Interviewer: A lone aromatic residue, a tyrosine, sits among the helix and strand residues of this site on a bacterial type I restriction-modification system's restriction subunit R.

The target sequence is MNEAETRAELIDPKLKACGWGVVEGSKVLREYNITAGKIQTGGGRGKREIADYMLVYKGIKLAVVEAKSAALEVGEGVMQAKKYAEKLKLQTTYSSNGEAIYQICMKTGEEGLVTDFFKP

The starting minibinder is RELMIEFKVEYEGSVSELIKIFEELGFSVEKEDSELFTALAFSKKTKKGELKVYATVWKDGTIVVLLASSKKIETVKVSSFEELKEVLLKIINQ

A model of the two together, with the target as the first chain:
């Protein structure tokens, strides 16, 4: 199962089951450009950094979800998930391969497997 | 067997010591520094395939080590780099 199939068949349904994109005021932004709001003087061509998912509630960005293929370990996305959350100043971020959900709290440094994404 | 290992040390020198332990065990390392943490990706080829380990050294001295070998992770508490090395040796020799 590739990443696109993993997102469509495993991650998207889990997000929806938690209420994301369903509960009033919640939104799931896909392919969120981390660098869209920053202009750098030194050439203006930073690498594009794109989060697979951004979870938004009542206009507030709350978490990134970094998706990986179900054939890969969840750890593959952990470094990117942390990096994106740090740049966006988010308190929570995730890495998921569709079968496992790894949650990271940026404020406390607590991290580990969880059964569900947090709810809006 | 999958493990998440968490412990706290004095931050000074901790990244270097963690890297030394893994390199002595035959892992290669990729490192990325950030404002809040240093992220480390370790890999080693074994008879059963590639063993990958992801570590985070937070600026407060918290170290989290995640063995990414399957979908199931168990938490193990250690209190030192020495105990970490003992756990890693057991995993490698399985």
């Amino acid at each position: 199962m590739n990443e696109a199939e993993t997102r469509a068949e495993l991650i998207d349904p889990k997000l929806k089951a938690c209420g994301w994109g369903v509960v009033e005021g919640s939104k799931v932004l896909r392919e969120y450009n981390i660098t869209a709001g920053k202009i750098q003087t030194g050439g203006g061509r930073g690498k594009r950094e794109i989060a697979d998912y951004m979870l938004v509630y009542k206009g507030i960005k709350l978490a990134v979800v970094e998706a990986k293929s179900a054939a890969l370990e969840v750890g593959e996305g952990v470094m990117q998930a942390k990096k994106y959350a740090e740049k966006l100043k988010l308190q929570t971020t995730y890495s998921s391969n569709g079968e496992a959900i790894y949650q990271i709290c940026m404020k406390t440094g607590e991290e580990g497997l969880v059964t569900d994404f947090f709810k809006p | 067997r999958e493990l998440m290992i968490e412990f706290k040390v004095e931050y000074e020198g901790s990244v270097s010591e963690l890297i030394k332990i893994f390199e002595e065990l035959g892992f290669s390392v990729e490192k990325e520094d950030s404002e809040l943490f240093t992220a480390l990706a370790f890999s080693k080829k074994t008879k059963k395939g590639e063993l990958k380990v992801y570590a985070t050294v937070w600026k407060d001295g918290t170290i989290v080590v995640l063995l990414a070998s399957s979908k199931k992770i168990e938490t193990v508490k250690v209190s030192s780099f020495e105990e970490l090395k003992e756990v890693l040796l057991k995993i490698i020799n399985q």

What kind of evidence do we have?

Designer: Every structure and binding effect here is a prediction, not a measurement. Each candidate alters the best design so far, which we call the parent.

Interviewer: What happens with L36H/K52R/K71Y?

Designer: Predicted affinity falls sharply. In the parent, loop residue L36 rests against target E86 and hydrogen-bonds to it through the backbone, while both lysines only graze the target. The candidate cannot be placed reliably, so no single replacement takes the blame.

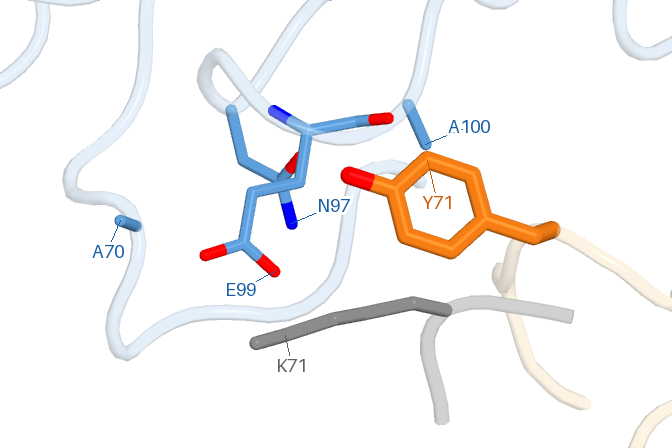
K71Y overlaid on the parent's pose, with the old side chain gray, the new orange, and target A70, N97, E99 and A100 blue. The close-ups each come from a single predicted structure, whose polar contacts are dashed; some don't hold up in repeat predictions, and the text doesn't count them.

Interviewer: And F37M/S69D/I73E?

Designer: It is computed to be unfavorable, with an uncertain binding position. The parent's F37 lies against target K82 and E86, I73 meets target V74, Y102 and L113, and S69 skims target E73. Lost nonpolar packing or added negative charge could be responsible.

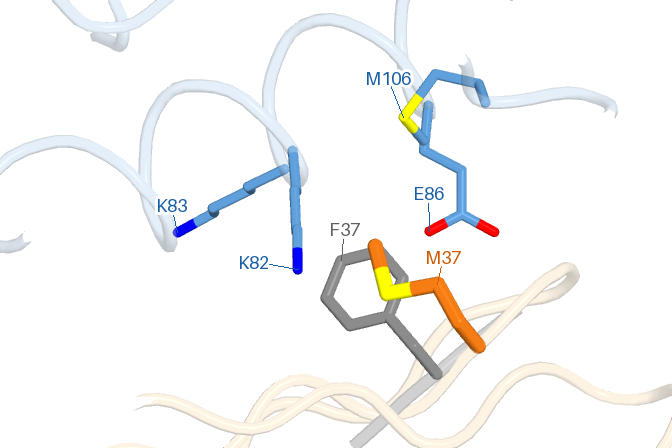
F37M beside target K82, K83, E86 and M106.

Interviewer: What about M4E, in the first strand?

Designer: Predicted affinity is about level, and the parent stays. Methionine's contact with target Y102 gives way to a glancing one with target E111, while binder E32 settles against target K83. The methionine seems dispensable here.

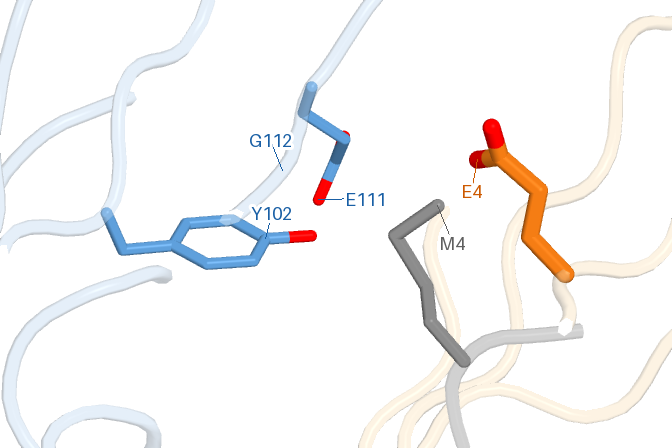
M4E near target Y102, E111 and G112.

Interviewer: How does A39L, in the third strand, fare?

Designer: Predicted affinity rises sharply, and this candidate becomes the parent. Alanine hardly reaches target M79, whereas leucine nestles against M79 and K83, probably filling spare room beside that helix. Binder F37 also gains contact with target M106.

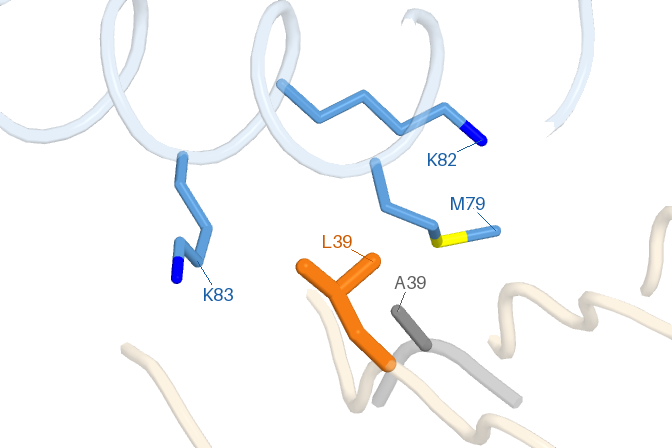
A39L beside target M79, K82 and K83.

Interviewer: And L66P, in the fifth strand?

Designer: Predicted affinity falls. Leucine leans on target Y102, while proline touches target V78 instead, and binder K71 loses a hydrogen bond. Proline offers less nonpolar reach and lacks a backbone amide hydrogen, so both packing and the strand may suffer.

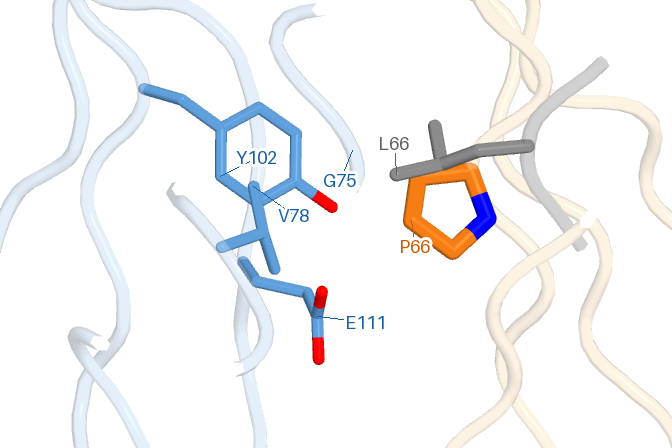
L66P among target G75, V78, Y102 and E111.

Interviewer: What does E2K/F37M/L66D do?

Designer: It is computed to be strongly unfavorable. Position 2 trades a hydrogen bond to target G75's backbone for contact with target E73, and position 37 loses target M106. Aspartate 66 gives up target Y102 and sits near target E111. Repulsion between those acids is plausible, though not isolated here.

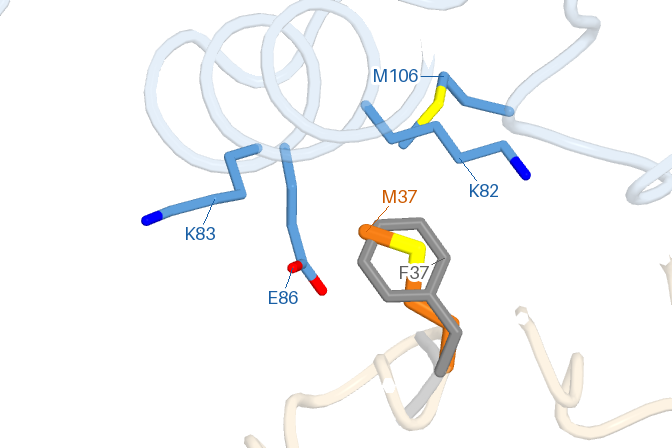
F37M with target K82, K83, E86 and M106.

Interviewer: What about the loop replacement K71E?

Designer: Predicted affinity hardly moves, so lysine stays. Its hydrogen bond to target A70's backbone disappears, and glutamate merely brushes target A100. That bond apparently contributes little.

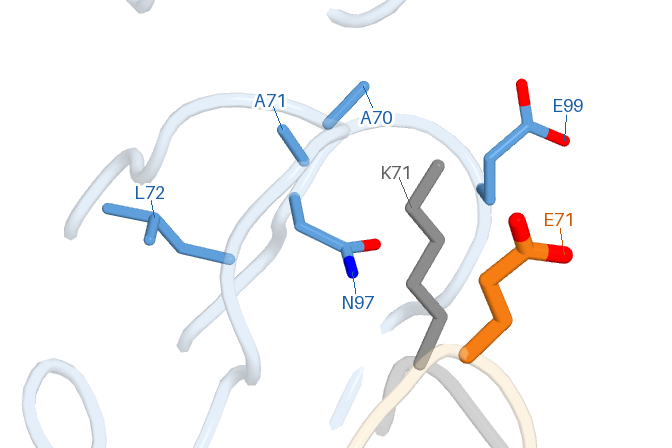
K71E near target A70, A71, L72, N97 and E99.

Interviewer: And L66E?

Designer: Predicted affinity falls steeply, and no dependable arrangement of the complex emerges. A charged group replaces the leucine beside target Y102. Together with the proline and aspartate candidates, this suggests the position needs a nonpolar side chain that suits a strand.

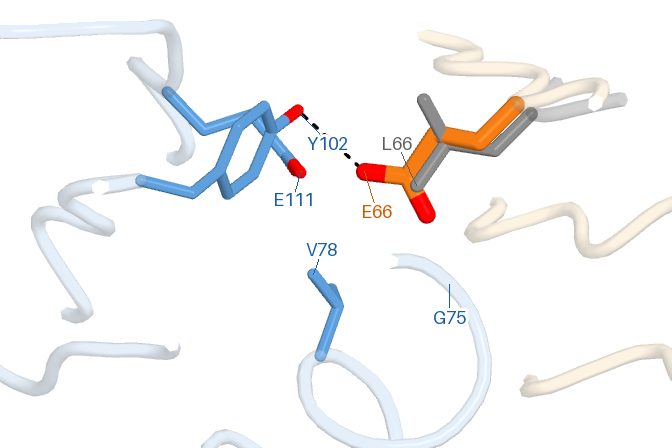
L66E among target G75, V78, Y102 and E111.

Interviewer: How about F37V, in the third strand?

Designer: That replacement is computed to be highly unfavorable. Phenylalanine spans target K82, E86 and M106, while valine keeps no lasting contact. Being hydrophobic seems insufficient without the ring's reach and breadth.

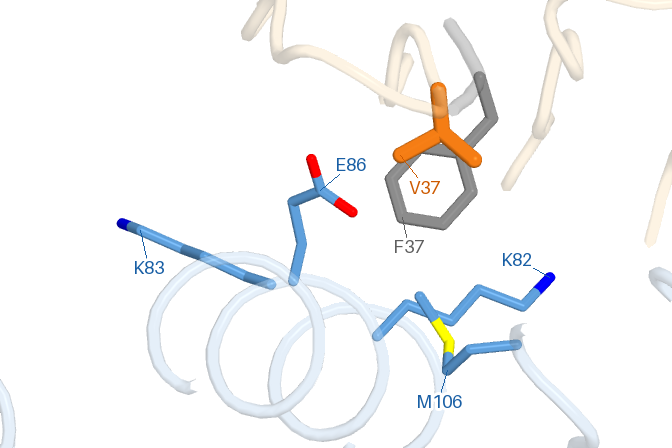
F37V with target K82, K83, E86 and M106.

Interviewer: What comes of L39I/A68V/K71E?

Designer: Predicted affinity falls a long way. Isoleucine keeps target M79 and K83, and glutamate 71 makes no stable contact. Valine 68, on the fifth strand, extends beyond target E73 to G75 and E76, which binder Y54 loses, and binder M4 leaves target Y102. Since K71E alone is neutral, crowding by valine or isoleucine's different shape is the likelier cause.

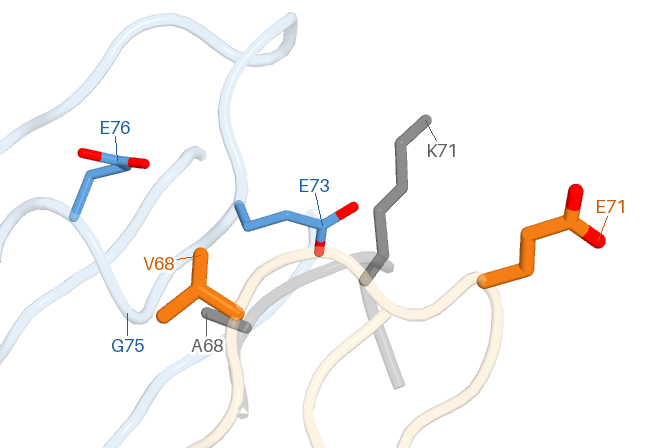
K71E and A68V with target E73, G75 and E76, the parent overlaid on the candidate's pose.

Interviewer: And E2L, in the first strand?

Designer: It is computed to be favorable and joins A39L in the parent. Glutamate's hydrogen bond to target G75's backbone gives way to leucine packing against target Y102. That nonpolar contact seems worth more, even though binder I73 leaves the same tyrosine and binder K71 loses its hydrogen bond.

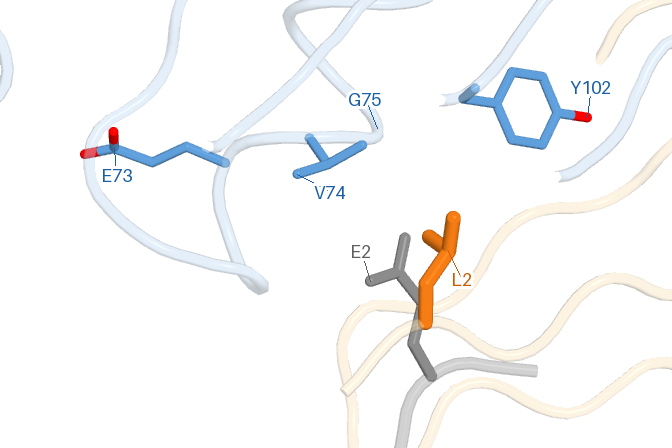
E2L near target E73, V74, G75 and Y102.

Interviewer: What does E6K do?

Designer: Predicted affinity is essentially unchanged, and the replacement is not kept. Glutamate has no regular partner, while lysine forms a salt bridge with target E110. Competition from water may explain why the bridge adds so little.

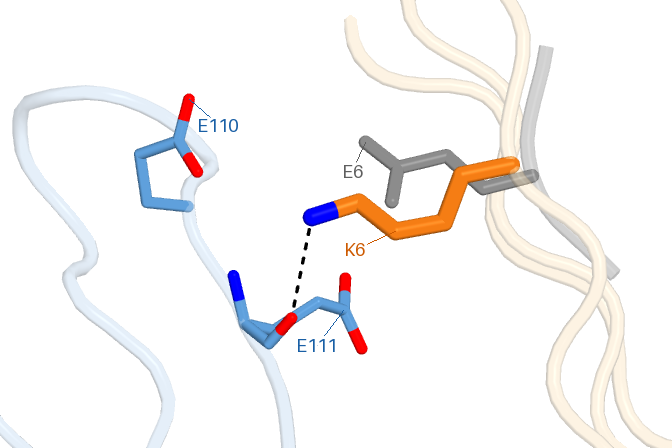
E6K beside target E110 and E111.

Interviewer: How does F37D fare?

Designer: Predicted affinity falls sharply, leaving the binder's placement unresolved. A short acid replaces the ring that covers target K82, E86 and M106. As with valine, lost packing is the likely cost, perhaps compounded by repulsion from E86.

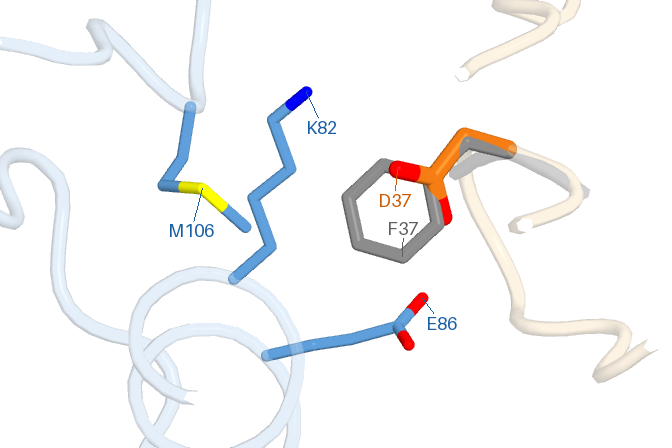
F37D overlaid on the parent's pose, with target K82, E86 and M106.

Interviewer: And E35R/A55L/A68T?

Designer: The combination is computed to be very unfavorable. Loop position 35 loses its backbone hydrogen bond to target E86, and strand position 55 loses its faint touch on target M79. Position 68 shifts from target L72 to target E73, gaining a hydrogen bond. The loop may be disturbed, or the larger side chains may fit poorly.

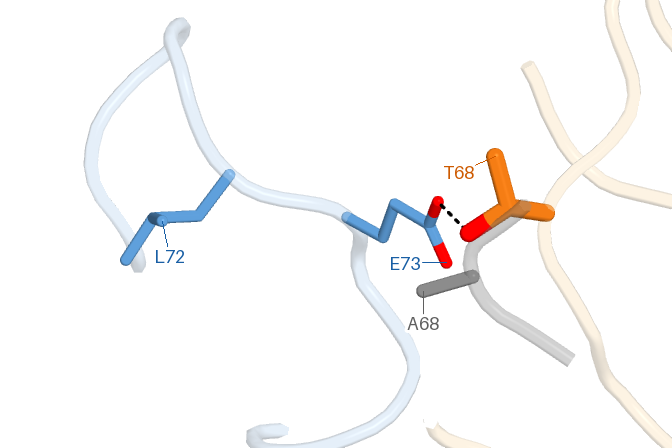
A68T beside target L72 and E73.

Interviewer: What about E32L/S34F/E35P?

Designer: Predicted affinity falls heavily. The salt bridge from strand residue E32 to target K83 disappears, as do the hydrogen bonds from binder positions 34, 35 and 36 to target E86. Phenylalanine touches both target residues, but apparently cannot substitute for that polar network.

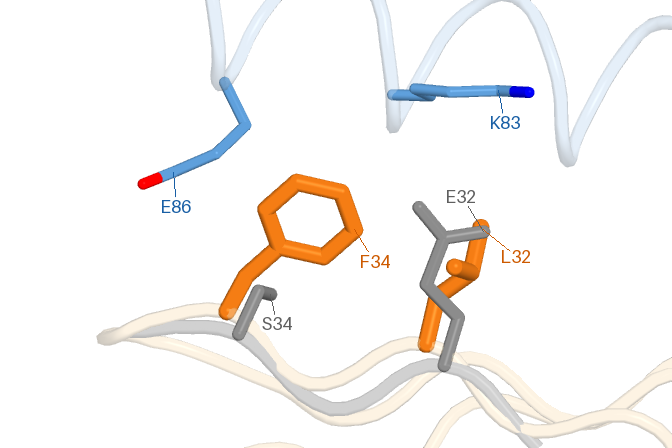
S34F and E32L with target K83 and E86.

Interviewer: And D60N/T62K/I73N?

Designer: Predicted affinity rises, and all three are kept. Neither D60 nor T62 holds a consistent contact, but loop residue N60 hydrogen-bonds to the backbone of target T108, and strand residue K62 to that of target G109. Position 73 still touches target L113. The new bonds and a less negative charge near target glutamates may help, though no replacement is isolated.

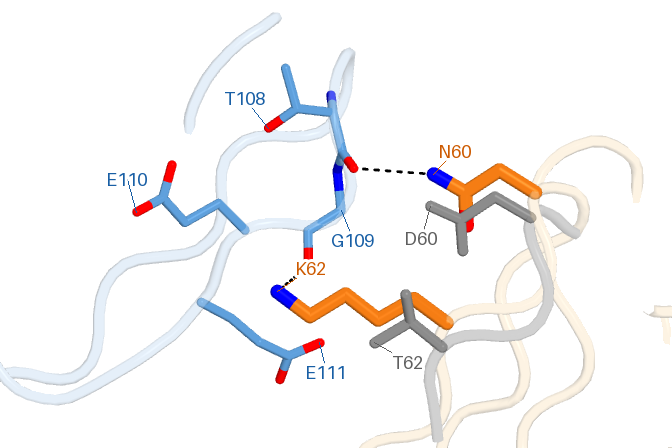
T62K and D60N beside target T108, G109, E110 and E111.

Interviewer: Which candidate comes out best overall?

Designer: The one carrying E2L/A39L/D60N/T62K/I73N, with a confidently modelled interface and predicted affinity far above the start.

Its sequence is RLLMIEFKVEYEGSVSELIKIFEELGFSVEKEDSELFTLLAFSKKTKKGELKVYATVWKNGKIVVLLASSKKNETVKVSSFEELKEVLLKIINQ

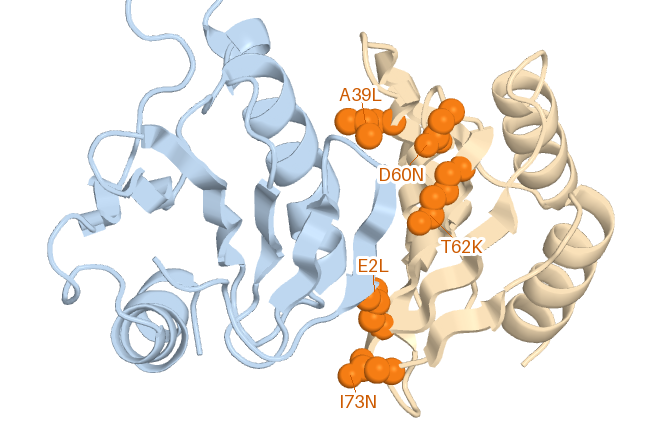
The final complex, target pale blue and binder pale orange, with side chains that differ from the start as orange spheres.

Interviewer: So what does this target want from a binder?

Designer: The predictions favor a sheet bearing well-sized nonpolar side chains: phenylalanine at 37 against target K82, E86 and M106, leucine at 39 against target M79 and K83, and leucines at 2 and 66 around target Y102. Binder Y54, T56 and W58 also line the interface, though no candidate varies them.

Around that core, they favor keeping binder E32 paired with target K83 and loop 34 to 36 bonded to target E86. Hydrogen-bond donors at 60 and 62 look useful, with support only as a group alongside I73N. They disfavor small side chains at 37, acids or proline at 66, and combinations that strip the loop's hydrogen bonds. Enlarging A68 also warrants caution, although that evidence comes only from combined replacements.